The starting design is an 86-residue minibinder that lays its β-sheet, a loop and the end of its first helix against a VTC domain-containing protein from Actinomycetes.

Target sequence: MTDLARFSPVTLDDLVAEAALLTRIDRKYVLGRAELDALLDDMDAATRVLEIDGAREFSYESVYFDTPDLLSFHMAAQPRRRRFKLRTRSYLDTGSAFLEIKTRGARGATVKEREAYDPDLTAELTDQARDEIAGVFQTIGVDSERAEELDATLVTRYRRATLLAPDGVGRATVDTDLTWLDTDGEGFSIPDLVIVETKSGSAPSLVDRTLWRHGIRPATVSKYATGLAAMHPELPHNRWARLLRGPFSPDNRIEEASCSAAA

Starting binder sequence: MTLKEAVEEGVELAKEYIEEQLEPVEEGGYEVFMQAYMLKNAKGKIVPSLLVDRFSKDKPPAQIQFDVEELSEEEILEKIKEFLKE

Folding the sequences together gives this model.
Amino acid sequence: MTDLARFSPVTLDDLVAEAALLTRIDRKYVLGRAELDALLDDMDAATRVLEIDGAREFSYESVYFDTPDLLSFHMAAQPRRRRFKLRTRSYLDTGSAFLEIKTRGARGATVKEREAYDPDLTAELTDQARDEIAGVFQTIGVDSERAEELDATLVTRYRRATLLAPDGVGRATVDTDLTWLDTDGEGFSIPDLVIVETKSGSAPSLVDRTLWRHGIRPATVSKYATGLAAMHPELPHNRWARLLRGPFSPDNRIEEASCSAAA
Amino acid sequence: MTLKEAVEEGVELAKEYIEEQLEPVEEGGYEVFMQAYMLKNAKGKIVPSLLVDRFSKDKPPAQIQFDVEELSEEEILEKIKEFLKE
Repeated sequence: MTDLARFSPVTLDDLVAEAALLTRIDRKYVLGRAELDALLDDMDAATRVLEIDGAREFSYESVYFDTPDLLSFHMAAQPRRRRFKLRTRSYLDTGSAFLEIKTRGARGATVKEREAYDPDLTAELTDQARDEIAGVFQTIGVDSERAEELDATLVTRYRRATLLAPDGVGRATVDTDLTWLDTDGEGFSIPDLVIVETKSGSAPSLVDRTLWRHGIRPATVSKYATGLAAMHPELPHNRWARLLRGPFSPDNRIEEASCSAAA
Repeated sequence: MTLKEAVEEGVELAKEYIEEQLEPVEEGGYEVFMQAYMLKNAKGKIVPSLLVDRFSKDKPPAQIQFDVEELSEEEILEKIKEFLKE
């Protein structure tokens, strides 16, 4: 459990209101639990934490969809400008879910961020979802018939806290308790792993500067691609080699199964 | 990856309107982290950019950024080399 008690709260509405309007620079960091504790102890006292109904950490599950030949993964690994990520994301504390479609494709391609989704269907793509994805594929130059091949490929689970820097612009998400499962419910967790993502304006946020003061540098991490490469060492992985030898190494993993009665 | 290769990749990605954080490189005693990113300039226009963060043991971290449509890849590389000599 992340120790957030010394920070004052911010509501979701105020967080959204304070964080809207600016082009954001995103940085990602990979650190351990001890480094997170040290970071939080050193954070500016005016830092606020998202609080909803007294809770400051929230549980998420994402289901990633890919083709049988892992088109999304391979496009990320190469990388290709036409790459895409497709996931449903469940907000487990509220029972809501969303389909999220992210593209990094051709000039002018529209990124369709998210839409409400049936929380009972998050492991499947509905016909409507497939039609929408086919349209996005057509826009970015991926064969739209590939949308019919998409199936659930990887599940991630994590807890998230959200910090708002005192300047009201910079913010960070802190992801902990990360678990990766294949569609059979087999996989691993990395209990010591923390992923921080900061969003700032043109100047680095106070969160970025605190991370840097602690010797923590930005990292190239993708929950989907890095996790899949860790799970399947035969896949191309040069892009994530430092992470795979370090924090994602087998020595840091605990084997997991989603069927707890069999564990 | 060399600095030149990272700059080439970053400029190419930025020109294609792709946002990406590149693998770090070491140059001139610095660790160097680059991002291809779409930034809103002072006129409110979204411009494809290369962002450069530098880190060392002895000096405070610093950052600069380049509009990849304004400067050539070679000009950007030379300015980064100067930045890494400071």

Every structure and effect described here is a computational prediction, not a measurement.

On the binder's sheet, Tyr37, Leu39 and Leu51 gather around target Ile25, while binder Phe33 and Phe55 cover a patch formed by target Trp212, Arg217 and Pro218. The site is rich in arginine, which the binder meets with salt bridges from Glu16, Glu20, Glu31 and Asp53. Each candidate is compared with its parent, the best design up to that point.

## Candidate 1: E23P and D53Q

Together, E23P and D53Q are computed to be unfavorable. In the parent, binder Glu23 rests against target Arg239, and Asp53, on strand 3, pairs with target Arg27. The candidate cannot be placed reliably on the target. Lost negative charge or a loop stiffened by proline could be responsible.

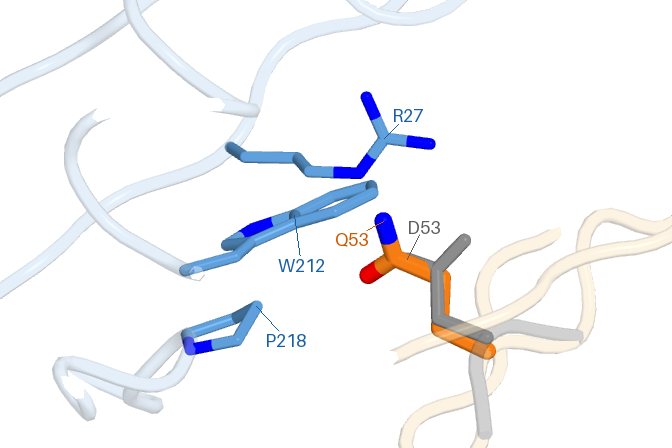
D53Q near target Arg27, Trp212 and Pro218, with the candidate overlaid on the parent's pose, the old side chain gray, the new one orange and target residues blue. Here and below, any dashes link polar atoms that lie close in one sampled model; the description keeps to bonds found in a majority of the models.

## Candidate 2: Y17R

The predicted effect of Y17R is neutral, so the parent stays. Binder Tyr17, in the loop, lies against target Arg107 and hydrogen-bonds to it. Arginine finds no lasting partner and the binder sits differently, suggesting that the tyrosine's contacts are dispensable.

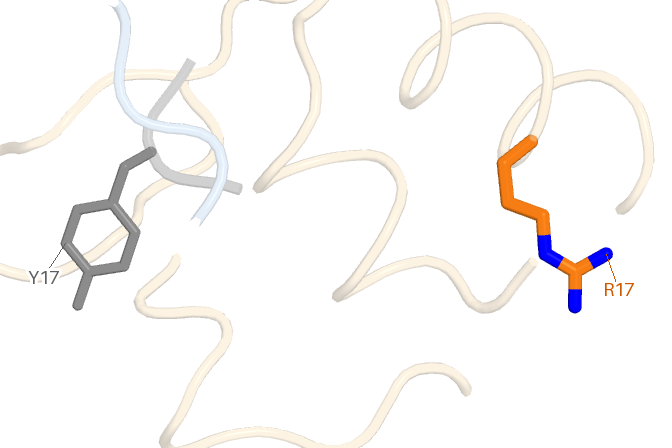
Y17R, with the parent overlaid on the new pose and no target residue near enough to draw.

## Candidate 3: E20D and F55D

E20D with F55D has a negative predicted effect. The parent's loop residue Glu20 bridges to target Arg83, Arg104 and Arg239, and its Phe55 covers target Trp212, Arg217 and Pro218. No dependable binding mode remains. Aspartate shortens the acid's reach at position 20 and puts charge on a largely nonpolar contact at 55, and either might hurt.

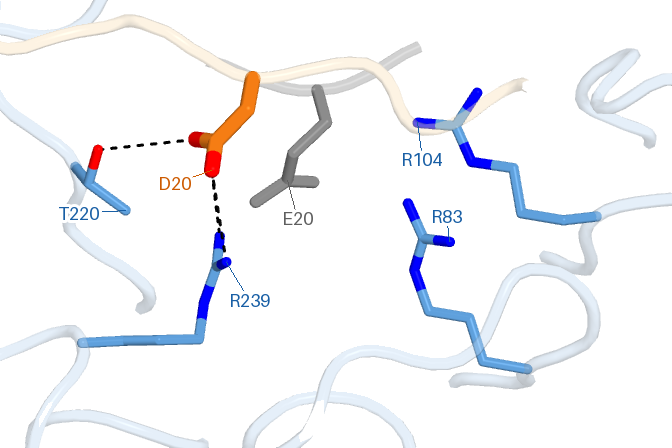
E20D with target Arg83, Arg104, Thr220 and Arg239.

## Candidate 4: I18M and F55Q

The pair I18M and F55Q is computed to be unfavorable. Binder Ile18 sits against target Arg81 and Arg104 in the parent, but the candidate's placement is uncertain. Polar glutamine may be a poor neighbor for target Trp212, although the more flexible methionine in the loop could also contribute.

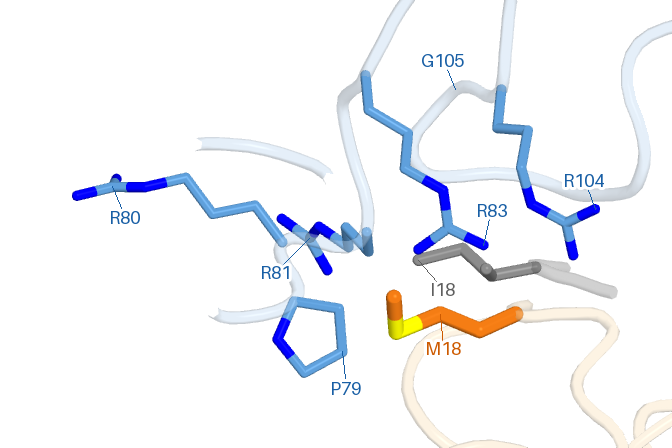
I18M with nearby target residues, including Arg81, Arg104 and Gly105.

## Candidate 5: E16Q and E19Q

For E16Q plus E19Q, the predicted effect is negative. The parent's Glu16, on helix 1, forms a salt bridge with target Arg81, and its Glu19 backbone hydrogen-bonds to target Arg104. With both amides, the binder has no well-defined position. Glutamine keeps roughly the same size, so reduced attraction to the basic site is a plausible cause.

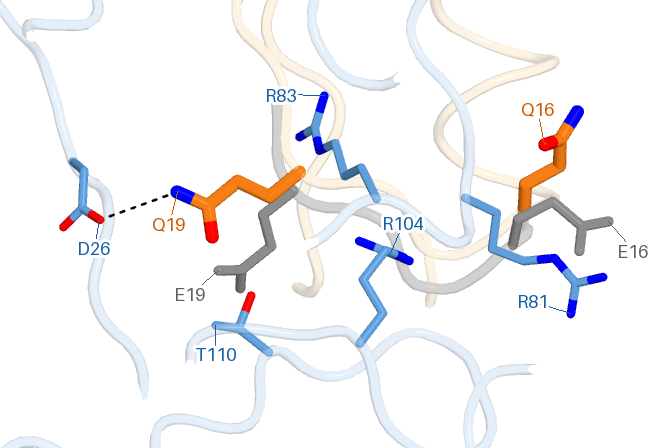
E16Q and E19Q with target Asp26, Arg81, Arg83, Arg104 and Thr110.

## Candidate 6: F33R

On its own, F33R is computed to be unfavorable. Binder Phe33, on strand 2, lies over target Arg217 and Pro218, and the mutant no longer docks convincingly. Arginine probably both sacrifices nonpolar packing and repels the target's positive charge.

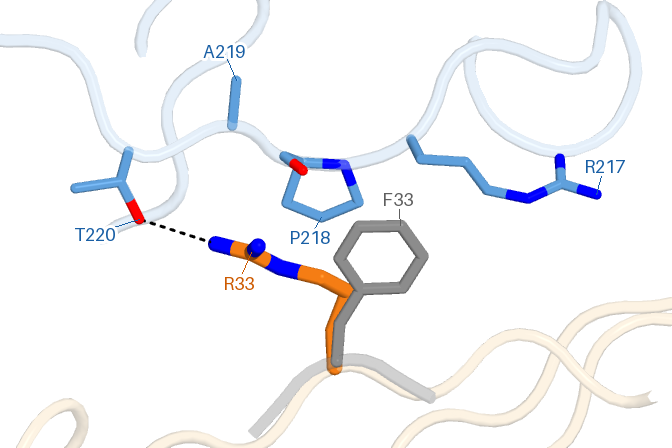
F33R with target Arg217, Pro218, Ala219 and Thr220.

## Candidate 7: E31G

E31G has a negative predicted effect. The parent's Glu31 pairs with target Arg217, whereas the glycine variant yields no trustworthy complex. The salt bridge may matter, but glycine is also a poor strand former and could loosen strand 2.

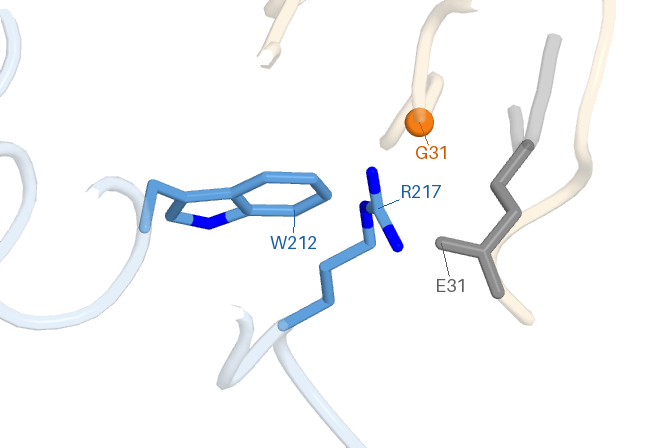
E31G with target Trp212 and Arg217.

## Candidate 8: Y17G and M38P

Combining Y17G and M38P is computed to be favorable, and both mutations carry forward. Binder Gly17 gives up the tyrosine's contact with target Arg107 and only grazes target Gly108 and Ala109. Binder position 38 brushes target Thr23 before and after. Packing is also lost between binder Glu16 and target Arg81, and between binder Ile18 and target Arg104.

These contacts do not explain the gain. Glycine may let the loop settle more comfortably, but neither mutation can be credited alone.

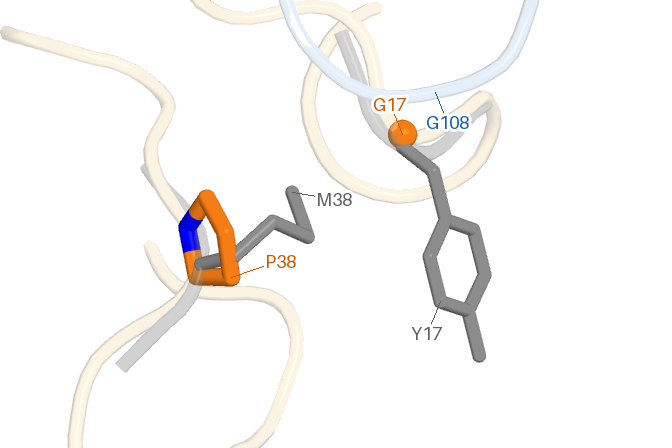
Y17G and M38P with target Gly108, the parent overlaid on the new pose.

## Candidate 9: E20Q and Q63V

E20Q and Q63V together are computed to be neutral and are not kept. Binder position 20 trades salt bridges with target Arg83 and Arg104 for packing against that same Arg104 and a hydrogen bond to the target's Gly105 backbone. On strand 4, binder Val63 retains contact with target Trp212 but not Pro204. The new interactions may offset the lost ones.

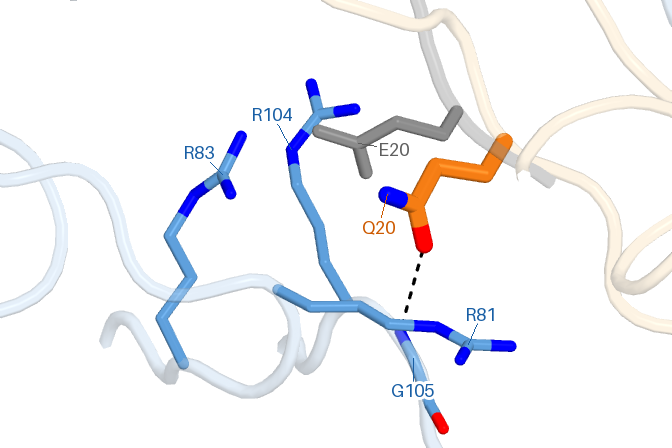
E20Q with target Arg81, Arg83, Arg104 and Gly105.

## Candidate 10: Q35Y

The predicted effect of Q35Y is strongly positive, making this the new parent. Binder Gln35, on strand 2, hydrogen-bonds to the backbone of target Asp26, while tyrosine instead lies against target Ile25 and Arg27. Here the gain belongs to a single mutation. A broad ring can cover both an aliphatic side chain and the flank of an arginine, which likely outweighs the lost hydrogen bond.

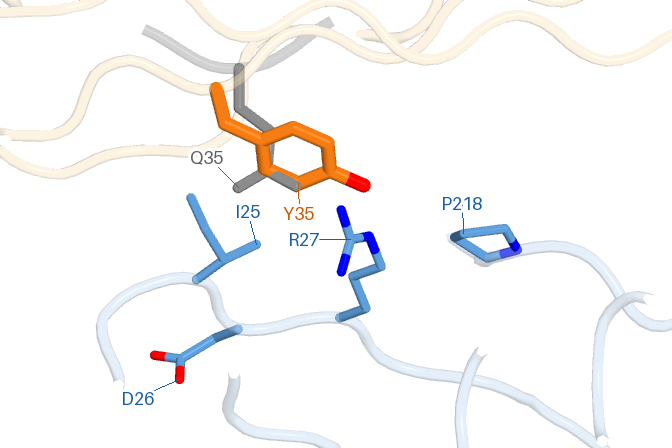
Q35Y with target Ile25, Asp26, Arg27 and Pro218.

## Candidate 11: F33Q and Y37L

F33Q paired with Y37L is computed to be unfavorable. Binder Gln33 keeps contact with target Pro218 and adds a hydrogen bond to its backbone. Binder Leu37 still meets target Ile25, but loses the tyrosine's packing and hydrogen bond at target Arg24. Elsewhere, binder Leu39 leaves target Ile25, and binder Gln63 gains a hydrogen bond to the target's Ser202 backbone. The added polar contacts apparently cannot make up for the missing rings.

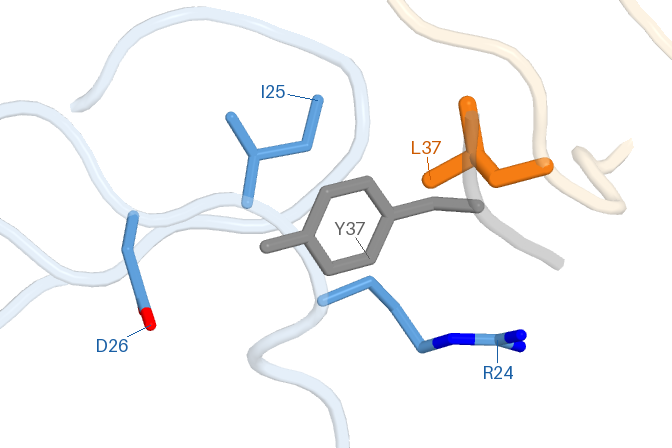
Y37L with target Arg24, Ile25 and Asp26.

## Candidate 12: E12R and L51F

With E12R and L51F, the predicted effect is strongly negative. On helix 1, binder Arg12 replaces a salt bridge to target Arg81 with a meeting of like charges. Binder Phe51 keeps leucine's contact with target Ile25 and also reaches target Ser202.

Although binder Ile18 and Asp53 gain packing, binder Tyr35 parts from target Ile25, binder Glu19 nears the like-charged target Asp26, and binder Glu20 and Glu26 lose salt bridges to target Arg104 and Arg242, respectively. Repulsion, crowding by the larger ring, or both may be disturbing the interface.

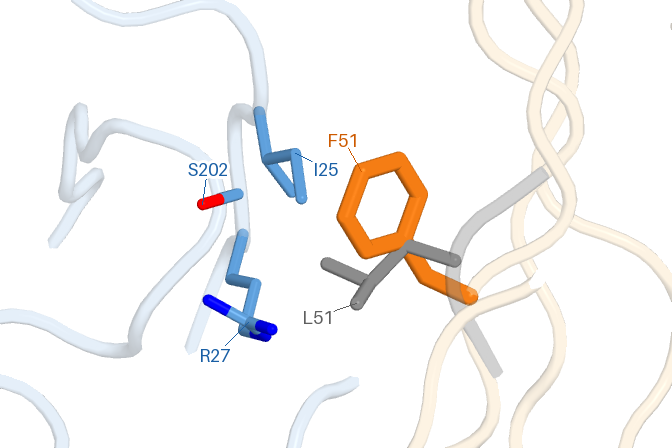
L51F with target Ile25, Arg27 and Ser202.

## Candidate 13: S56D

S56D is computed to be neutral, leaving the parent in place. This binder loop position hydrogen-bonds to target Arg217 through its backbone, which either residue can supply. The salt bridge from binder Glu26 to target Arg242 disappears without evident net cost.

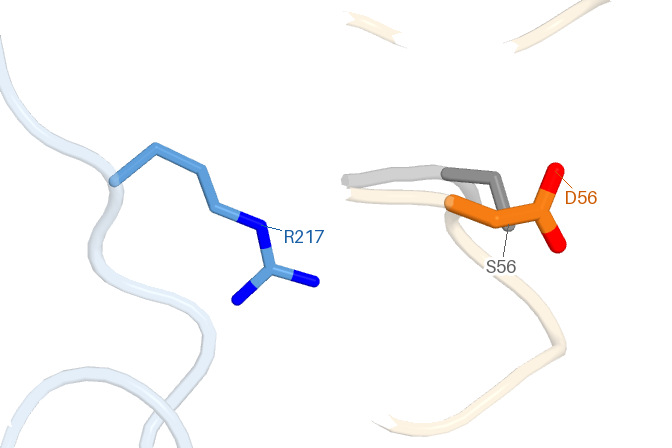
S56D with target Arg217.

## Candidate 14: Q21M and F55I

Q21M and F55I have a positive predicted effect, and both are kept. Binder Gln21 only skims target Asp26 and Arg104, whereas methionine settles against target Pro218 and Ala219. Binder Ile55 stays on target Trp212 and Arg217 but releases Pro218, so the two nonpolar side chains may share this patch well. Their separate contributions are unknown.

Binder Ile18 and Glu31 also gain packing, binder Glu20 replaces Glu23 as the partner of target Arg239, and binder Glu26 loses its bridge to target Arg242.

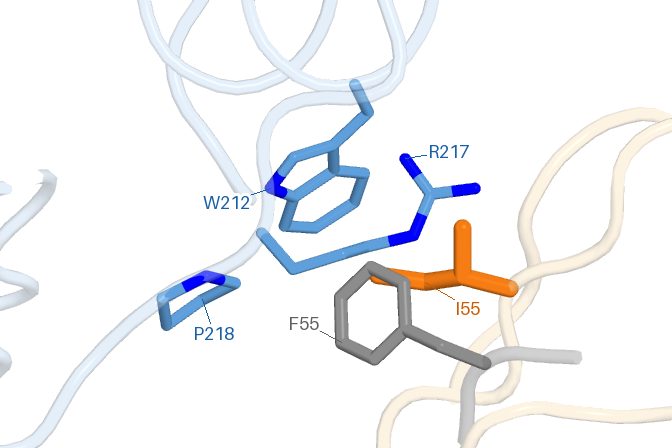
F55I with target Trp212, Arg217 and Pro218.

## The resulting design

Candidate 14 is the best overall, carrying Y17G, Q21M, Q35Y, M38P and F55I. It is computed to be far more favorable than the start, and its interface is predicted with confidence.

Final binder sequence: MTLKEAVEEGVELAKEGIEEMLEPVEEGGYEVFMYAYPLKNAKGKIVPSLLVDRISKDKPPAQIQFDVEELSEEEILEKIKEFLKE

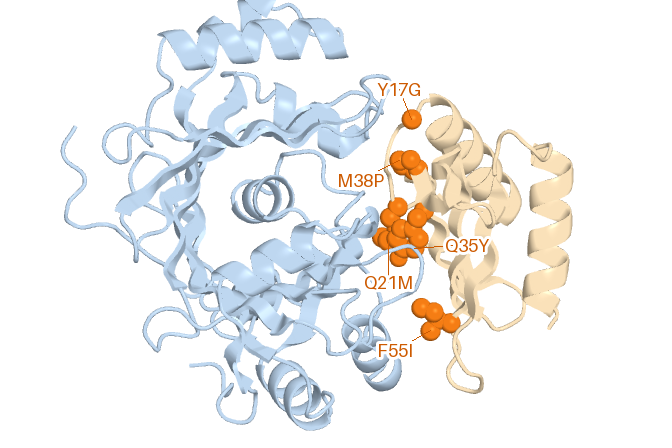
The final complex, with the target pale blue, the binder pale orange and side chains that differ from the start as orange spheres.

## What this target wants

The predictions favor an aromatic and aliphatic sheet face over target Arg24, Ile25 and Arg27. Binder Tyr35 has the clearest support, with Tyr37, Leu39 and Leu51 alongside it. The target patch around Trp212 and Pro218 suits nonpolar binder residues: Phe33, Met21 and a hydrophobe such as isoleucine at 55. In the loop, binder Gly17 ends up making a backbone hydrogen bond with target Ala109.

Around these contacts, the predictions favor acids facing the target's arginines: binder Glu9, Glu12 and Glu16 at Arg81, Glu31 at Arg217, and Asp53 at Arg27. Binder Glu20 reaches target Arg83, Arg104 and Arg239, though glutamine is tolerated there in one paired change.

They argue against arginine at binder position 33 and glycine at 31. Less directly, since the evidence comes from paired mutations, they also disfavor positive charge at 12, polar residues at 55, extra bulk at 51, losing the tyrosine at 37, and neutralizing the acids at 16, 19 and 53.